# Recognizing a helical face: a nanobody against a DUF1311 protein

The target is a DUF1311 domain-containing protein from Bradyrhizobium.

Target sequence: MLVLGTSAVRAQQSAEFDACMAKAEGVSTKMLDCGKAEIGKWDTRLNTAYQAVLASSKGEAHAQLLGEQRAWLKHHLSETHRLAADPNNGSVAFLDSQAFELKDIADRTLVLEKRAQGSR

Starting nanobody, numbered sequentially along the chain shown: QVQLVETGGGLVQAGGSLRLSCAASGNISSIYLTGWFRQAPGKQRELVAAITSGGSTNYADSVKGRFTISRDNTKGSVYLQMNSLKPEDTAVYYCAARDIRGTGGRIDYWGRGTQVTVSS

Here is the predicted structure of the unmutated complex.
């Protein structure tokens, strides 16, 4: 079933993730591999978008962007570590952490990509 | 997106049995945890049982030995077999799921619920 929220950009980039998850058949280690690969793709997009906004920013906007990205990264790492280490979630802690990681990096990337488009 | 639909609720005498079913539709390949919550009038919603995509189970202390959660890998359906029912098991029972595409560490999808009433 196609979801409207999987826009052309997200749907195109999610197709490999969807195929990977279908092959995983619920096996946790395989699902984690799928998520790791998708996060890697978002990480590349994030860095590209961040550099584009950074290159077109100046003055206070430049300083704000640096601070925003540092704060985002601090929260991103802190939350992923907290979820992965949660003793109450046992075997699913890594999957909980990966779900947060994937959403958080994708959300930040899309924000920065939009800002980069508006700056050009 | 994912939709969860519960069936199998109803009225039963104490000591009796019911079997709840949760059918999931949509892009379900990245769901890694499915479970049952219940909410009695005036009480907080509480976890009853959960099962991972890999088959590992977890139960609330109040239902251990009486309830069994299971899944049909072919259909992707999740079941709650409830035996030796007591009046205190009376509640609305909700199917719930966590998805790698979700938010990490909390329920991403809820069913509408099905009423279970245990009479003396």
């Amino acid at each position: 079933m196609l979801v409207l929220g999987t826009s052309a950009v997200r749907a195109q980039q999610s197709a490999e993730f969807d195929a990977c998850m279908a092959k995983a058949e619920g096996v946790s280690t395989k699902m984690l591999d799928c998520g790791k690969a998708e996060i890697g793709k978002w990480d590349t997009r994030l860095n590209t978008a961040y550099q584009a906004v950074l290159a077109s920013s100046k003055g206070e906007a430049h300083a704000q962007l640096l601070g925003e990205q540092r704060a985002w990264l601090k929260h991103h790492l802190s939350e992923t570590h907290r979820l992965a280490a949660d003793p109450n979630n046992g075997s699913v802690a890594f999957l909980d952490s990966q779900a947060f990681e994937l959403k958080d990096i994708a959300d930040r990337t899309l924000v920065l990509e939009k800002r980069a488009q508006g700056s050009r | 997106q994912v939709q969860l639909v519960e069936t199998g609720g109803g009225l039963v005498q104490a000591g009796g049995s019911l079997r709840l079913s949760c059918a999931a539709s949509g892009n379900i390949s990245s769901i890694y945890l499915t479970g049952w919550f219940r909410q009695a009038p005036g009480k907080q919603r509480e976890l009853v049982a959960a099962i991972t995509s890999g088959g590992s189970t977890n139960y609330a202390d109040s239902v251990k030995g009486r309830f069994t959660i299971s899944r049909d890998n072919t259909k992707g359906s999740v079941y709650l077999q409830m035996n030796s029912l007591k009046p205190e098991d009376t509640a609305v029972y909700y199917c719930a799921a966590r998805d790698i595409r979700g938010t990490g560490g909390r329920i991403d999808y809820w069913g509408r619920g099905t009423q279970v009433t245990v009479s003396s």

Every complex described here was modelled, and every binding outcome was computed from such models; nothing was measured.

## Glycines and an arginine in CDR3

Trial 1 was G102E, in the binder's third loop, CDR3. Predicted affinity fell sharply, and the starting design stayed the incumbent. G102 had made only slight contact with the target's A99 and K103. With E102 the model no longer placed the loop with any certainty. An acid near K103 might look attractive on charge alone, but glycine has no side chain, so the likeliest problem is the added bulk.

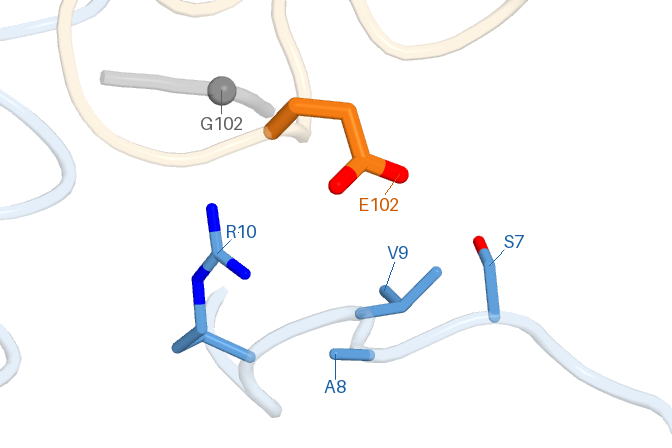
Close-up of G102E, with the old side chain gray, the new one orange and target residues S7, A8, V9 and R10 blue. Dashes in these pictures mark polar contacts in a single prediction; the description keeps to bonds found in a majority of the models.

Trial 2 turned to another CDR3 glycine with G104L. The swap was expected to hurt badly, and it was not kept. G104 lay lightly against the target's L83, D96, A99 and F100, and L104 had no dependable placement there. Leucine is greasy enough for L83 and F100, so size, rather than polarity, is the probable obstacle.

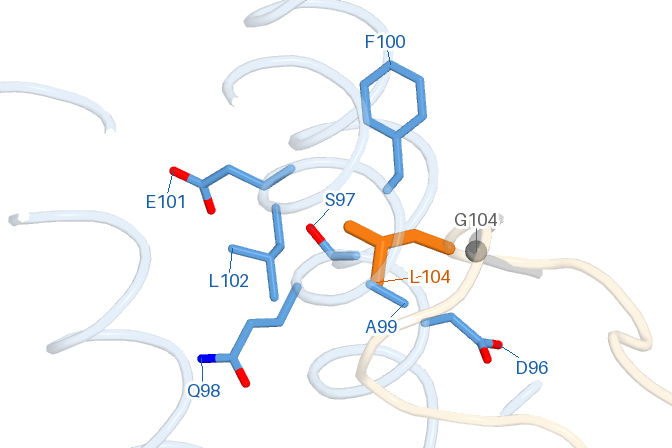
Close-up of G104L, laid onto the earlier design's pose, with target residues D96, S97, Q98, A99, F100, E101 and L102.

Trial 3 paired R98S + G104I, both in CDR3. Predicted affinity again dropped a long way, leaving the incumbent unchanged. R98 had formed a salt bridge with the target's D96, which an uncharged serine cannot make. G104I also put a bulky side chain where there had been none. Either change could account for the lost pose, and the pair does not separate them.

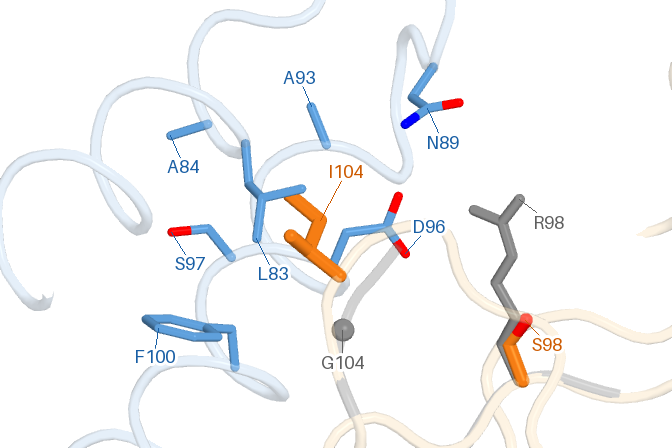
Close-up of R98S + G104I, laid onto the earlier design's pose, with target residues L83, A84, N89, A93, D96, S97 and F100.

## CDR1 and the hydrophobic contacts of CDR3

Trial 4 was I31P, in the first loop, CDR1. It was predicted to bind far more weakly, so I31 stayed. The isoleucine had only grazed the target's M31, so little direct contact was at stake. Proline restricts the backbone, and a reshaped CDR1 is a plausible reason that the binding pose became uncertain, though the contacts cannot confirm it.

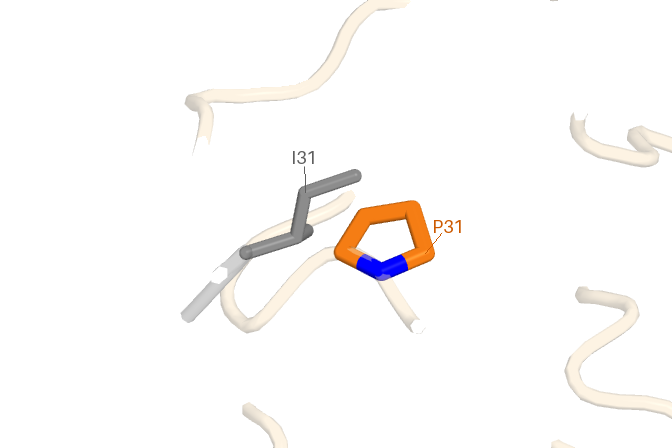
Close-up of I31P, laid onto the earlier design's pose, with no target residue close enough to be drawn.

Trial 5 was I100Q, in CDR3. The computed outcome was a large loss, and the swap was dropped. I100 had been set among the target's F17, M21, M31 and L95, a thoroughly hydrophobic group. Glutamine brings a polar amide to those surroundings, which probably explains why no reliable arrangement was found for it.

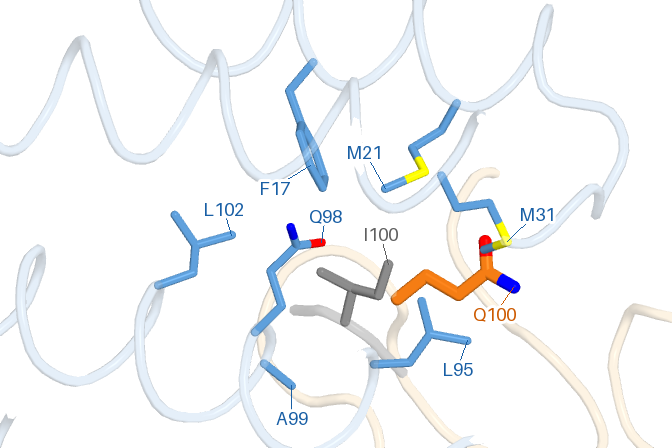
Close-up of I100Q, laid onto the earlier design's pose, with target residues F17, M21, M31, L95, Q98, A99 and L102.

Trial 6 was S29T, in CDR1. Predicted affinity was essentially unchanged, so the incumbent kept its serine. S29 had rested on the target's M21; T29 held that contact and reached A22 as well. Threonine differs from serine by a single methyl group, and the small extra contact appears to have been worth little.

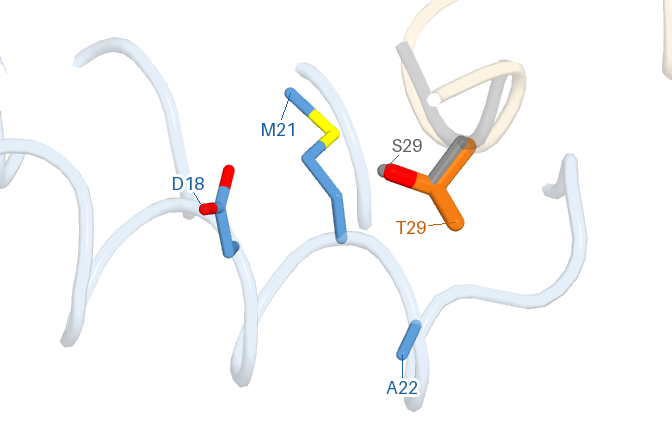
Close-up of S29T, with target residues D18, M21 and A22.

Trial 7 was D99E, in CDR3. This one-carbon extension was predicted to hurt severely and was not carried forward. The binder's D99 had made only slight contact with the target's A99, and the model could not settle on a position for E99. Charge was preserved, so the longer side chain is the only obvious suspect; the contacts themselves do not explain so large a loss.

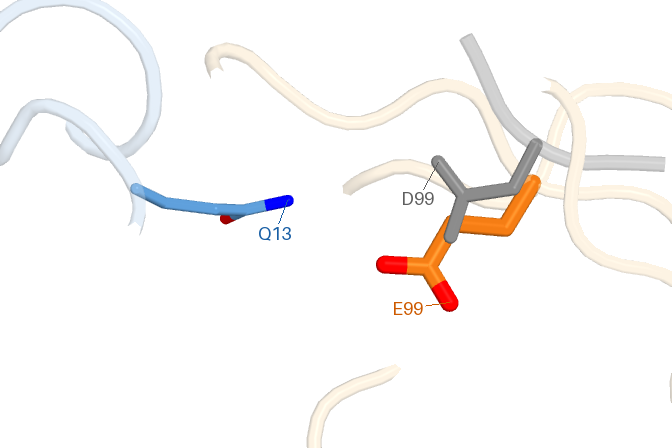
Close-up of D99E, with target residue Q13.

Trial 8 was Y32F, in CDR1. Predicted affinity fell steeply, and Y32 remained. The tyrosine had lain against the target's M31, V92, L95 and D96 while also hydrogen-bonding to D96. Phenylalanine keeps the ring but lacks the hydroxyl, so it cannot replace that bond. Losing the polar partner for D96 is the likely cost.

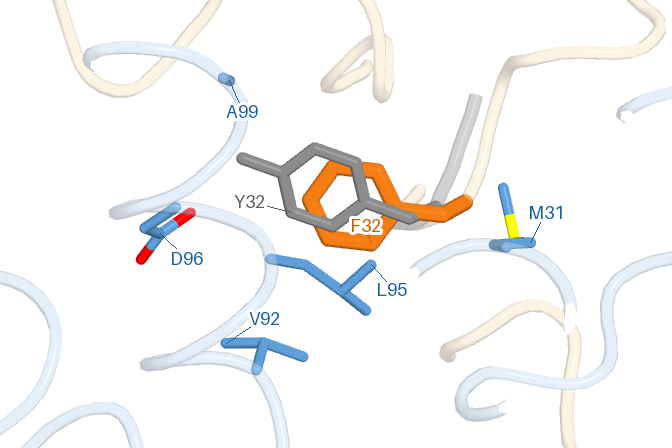
Close-up of Y32F, laid onto the earlier design's pose, with target residues M31, V92, L95, D96 and A99.

Trial 9 was I100L, in CDR3. Predicted affinity rose, and this design became the incumbent. L100 kept the contacts of I100 with the target's F17, M21 and L95, gave up M31, and gained Q98 and A99. Leucine is as hydrophobic as isoleucine but differently branched, which may let it fit this patch better.

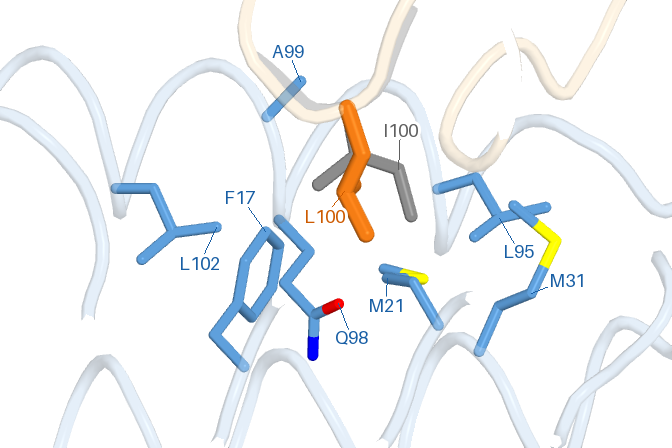
Close-up of I100L, with target residues F17, M21, M31, L95, Q98, A99 and L102.

## Around D96, A99 and K103

Trial 10 combined Y32F + G104V on the new incumbent. Binding was predicted to be much weaker, and neither swap was retained. Y32 still touched M31, L95 and D96 on the target and still hydrogen-bonded to D96, a bond F32 cannot make. V104, meanwhile, added bulk beside L83, D96, A99 and F100. Both changes resemble ones that had failed alone, but their shares here cannot be divided.

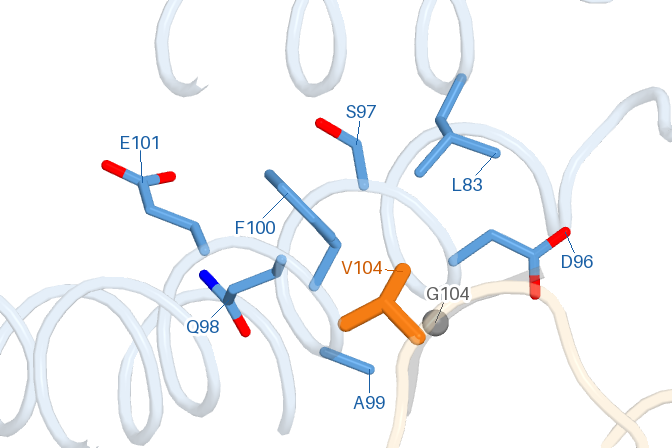
Close-up of G104V from this pair, laid onto the earlier design's pose, with target residues L83, D96, S97, Q98, A99, F100 and E101.

Trial 11 was T103G, in CDR3. The prediction barely moved, and T103 stayed in the incumbent. The threonine had sat against the target's K103; G103 kept only light contact with A99, F100 and K103. Since removing the side chain cost so little, threonine was probably contributing little to predicted binding.

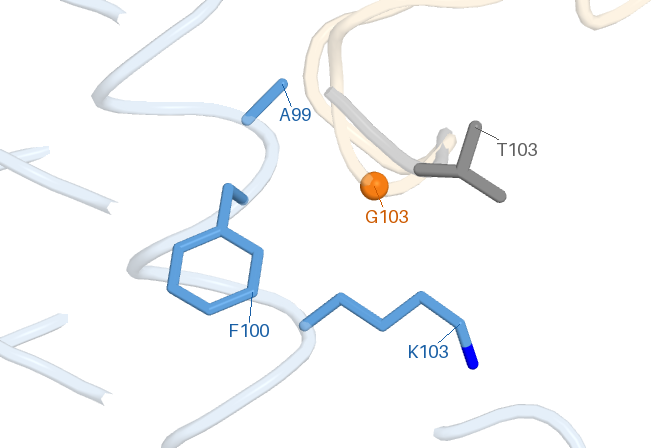
Close-up of T103G, with target residues A99, F100 and K103.

Trial 12 joined S29R in CDR1 with G104R in CDR3. The pair was expected to hurt greatly, and the incumbent was left as it was. S29 had lightly touched the target's M21, A22 and M31, and G104 had been close to L83, D96, A99 and F100. An arginine near D96 could in principle find an opposite charge, yet the model gave no trustworthy pose. Bulk at position 104 is one likely cause; the effect of R29 remains unknown.

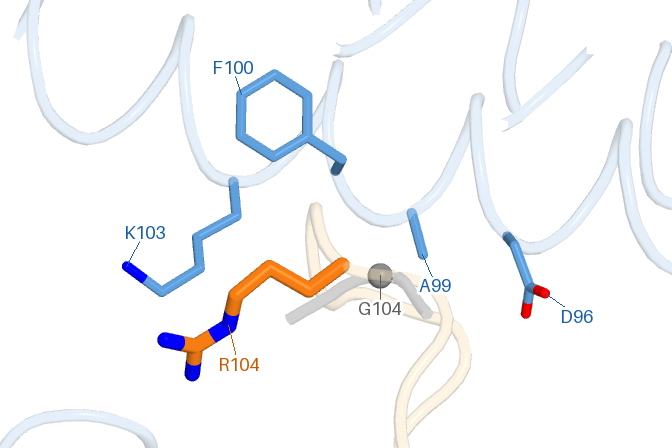
Close-up of G104R from this pair, laid onto the earlier design's pose, with target residues D96, A99, F100 and K103.

Trial 13 was L100V, in CDR3. Predicted affinity went down by a wide margin, so L100 was kept. Leucine had contacted the target's F17, M21, L95, Q98 and A99. Valine is hydrophobic too, but smaller, and probably fills this site too poorly to hold the loop in a definite place.

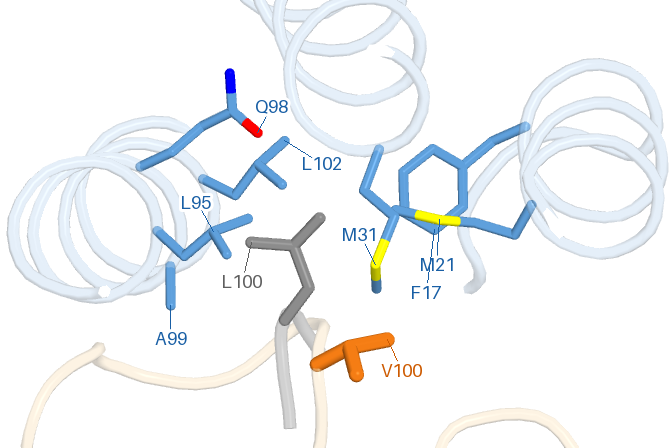
Close-up of L100V, laid onto the earlier design's pose, with target residues F17, M21, M31, L95, Q98, A99 and L102.

Trial 14 was T103Y, in CDR3. The swap was predicted to be strongly unfavorable and went no further. T103 had rested on the target's K103, whereas Y103 could not be placed with confidence. A large aromatic ring may simply be too bulky here.

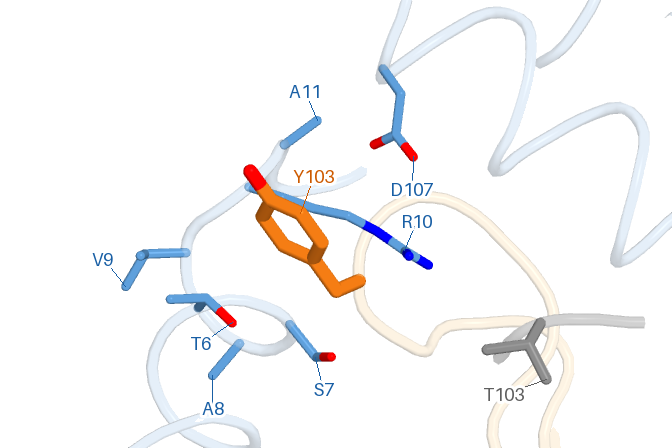
Close-up of T103Y, laid onto the earlier design's pose, with target residues T6, S7, A8, V9, R10, A11 and D107.

Trial 15 paired R98Q + G102W, both in CDR3. A large predicted loss followed, and the incumbent stood. R98 had contacted the target's D96 and formed a salt bridge with it; neutral glutamine cannot. G102 had brushed R10, A99 and K103, where tryptophan introduced a very large side chain. Lost charge and added bulk are both credible causes, and they were not tested apart.

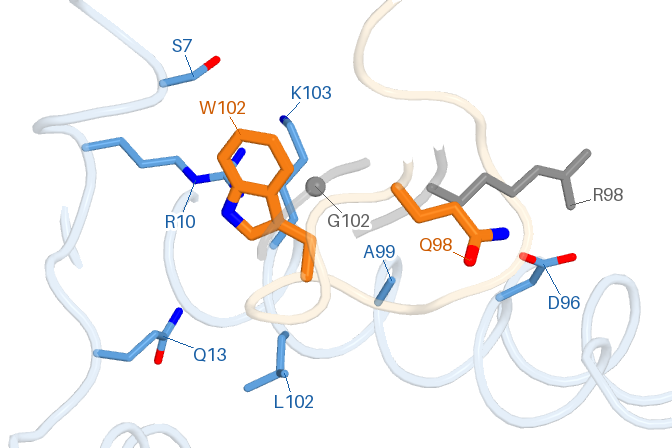
Close-up of R98Q + G102W, laid onto the earlier design's pose, with target residues S7, R10, Q13, D96, A99, L102 and K103.

## The M21 patch and the edges of the interface

Trial 16 was S30F, in CDR1. The computed outcome improved, and F30 entered the incumbent. S30 had touched only the target's M21; F30 covered F17, D18 and M21. L100 also gained contact with L102, while the binder's R101 lost its contact with F17 and its salt bridge with D18. The added hydrophobic contact with F17 and M21 presumably outweighed that loss.

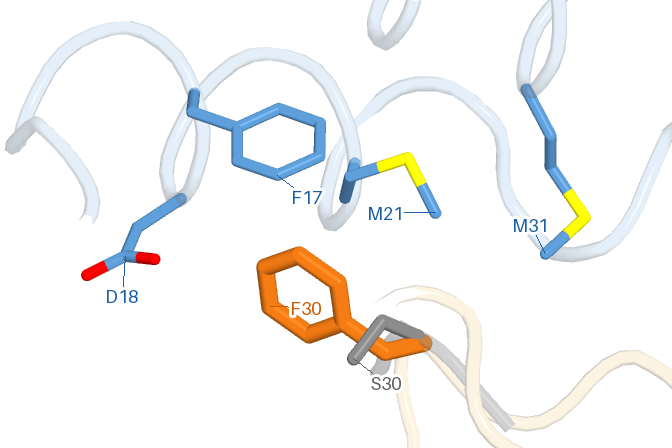
Close-up of S30F, with target residues F17, D18, M21 and M31.

Trial 17 was F30W, at the same CDR1 position. Predicted affinity fell heavily, and F30 was retained. W30 still met the target's F17, D18 and M21, and the one recorded loss was the contact between the binder's S29 and M21. That seems too small to explain the result. Tryptophan's greater size may be poorly tolerated, but the contacts leave the question open.

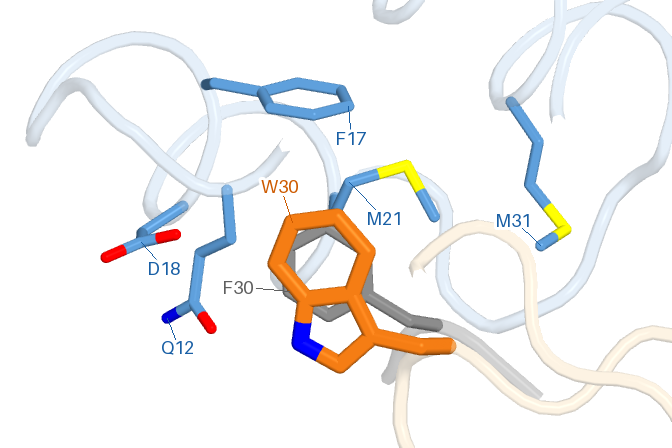
Close-up of F30W, with target residues Q12, F17, D18, M21 and M31.

Trial 18 joined S53Y in the second loop, CDR2, with G105Y in CDR3. Together they were predicted to weaken binding greatly, and neither was adopted. The side chain of S53 had hydrogen-bonded to the backbone of the target's G26, a small partner on a loop. G105 had only skimmed L83 and D96. Two bulky tyrosines probably crowded the interface, though which did more harm cannot be told.

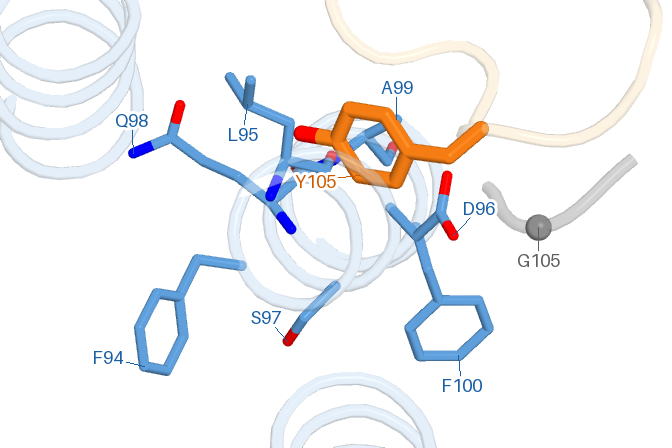
Close-up of G105Y from this pair, laid onto the earlier design's pose, with target residues F94, L95, D96, S97, Q98, A99 and F100.

Trial 19 combined R98K + T103E, both in CDR3. Predicted affinity rose, and both swaps were carried into the incumbent. K98 preserved the contact and salt bridge with the target's D96, and E103 still lay against K103, now with an opposite charge nearby. Elsewhere, the backbone of the binder's G54 gained a hydrogen bond with the backbone of G26, while S29 lost M21. The charge pairing at K103 may have helped, but the gain belongs to the pair.

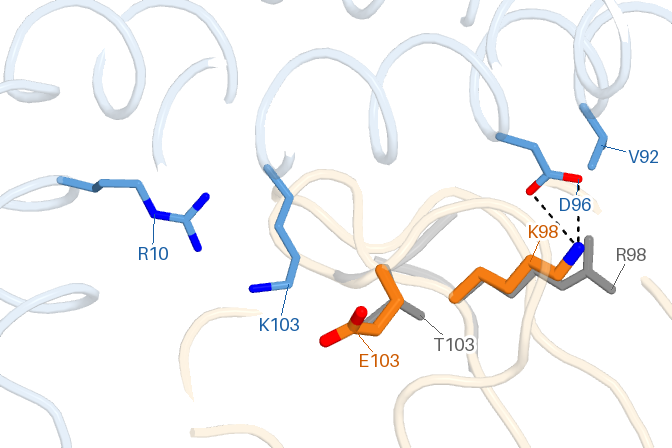
Close-up of R98K + T103E, with target residues R10, V92, D96 and K103.

That incumbent was the best design overall, with S30F, R98K, I100L and T103E relative to the start, and its predicted binding was far better than the starting design's.

Best design: QVQLVETGGGLVQAGGSLRLSCAASGNISFIYLTGWFRQAPGKQRELVAAITSGGSTNYADSVKGRFTISRDNTKGSVYLQMNSLKPEDTAVYYCAAKDLRGEGGRIDYWGRGTQVTVSS

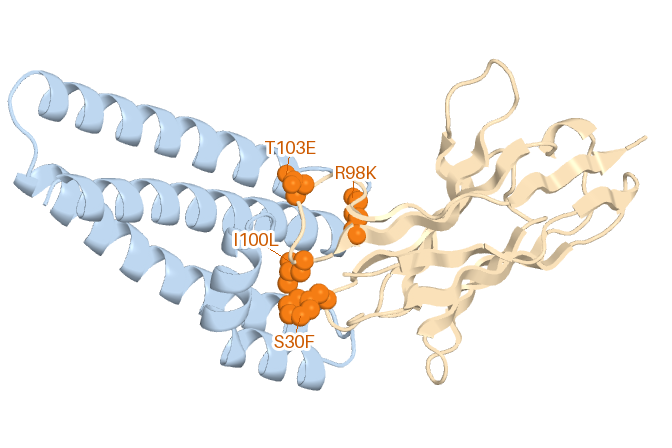
The whole final complex, with the target pale blue, the binder pale orange and the side chains that differ from the start shown as orange spheres.

## What this target wants from a binder

The predictions favor a hydrophobic center flanked by charge and hydrogen bonding. At position 100, facing F17, M21 and neighboring residues, they favor leucine: isoleucine was weaker, and smaller valine and polar glutamine were much worse. At position 30, phenylalanine over F17 and M21 was preferred to both serine and tryptophan, so more aromatic surface is not always better.

The target's D96 calls for partners on two sides. Tyrosine at 32 supplies a hydrogen bond that phenylalanine cannot. At 98 a positive charge seems important: arginine and lysine both kept the salt bridge, while the neutral replacements failed, though only alongside other swaps. Near K103, position 103 tolerated threonine or glycine and did poorly with tyrosine; glutamate looks promising, but was tried only together with R98K.

Small residues matter at the edges. Position 104 is best left as glycine, since leucine alone was predicted to be very harmful and every pair with a larger residue there also failed. Glycine at 102 is favored too, given the result with glutamate. Keeping S53 and G54 near G26 is sensible, though S53 was tested only in a pair. Finally, the predictions advise against proline at 31 and glutamate at 99, even though neither original residue made much contact: a loop position can matter without touching the target closely.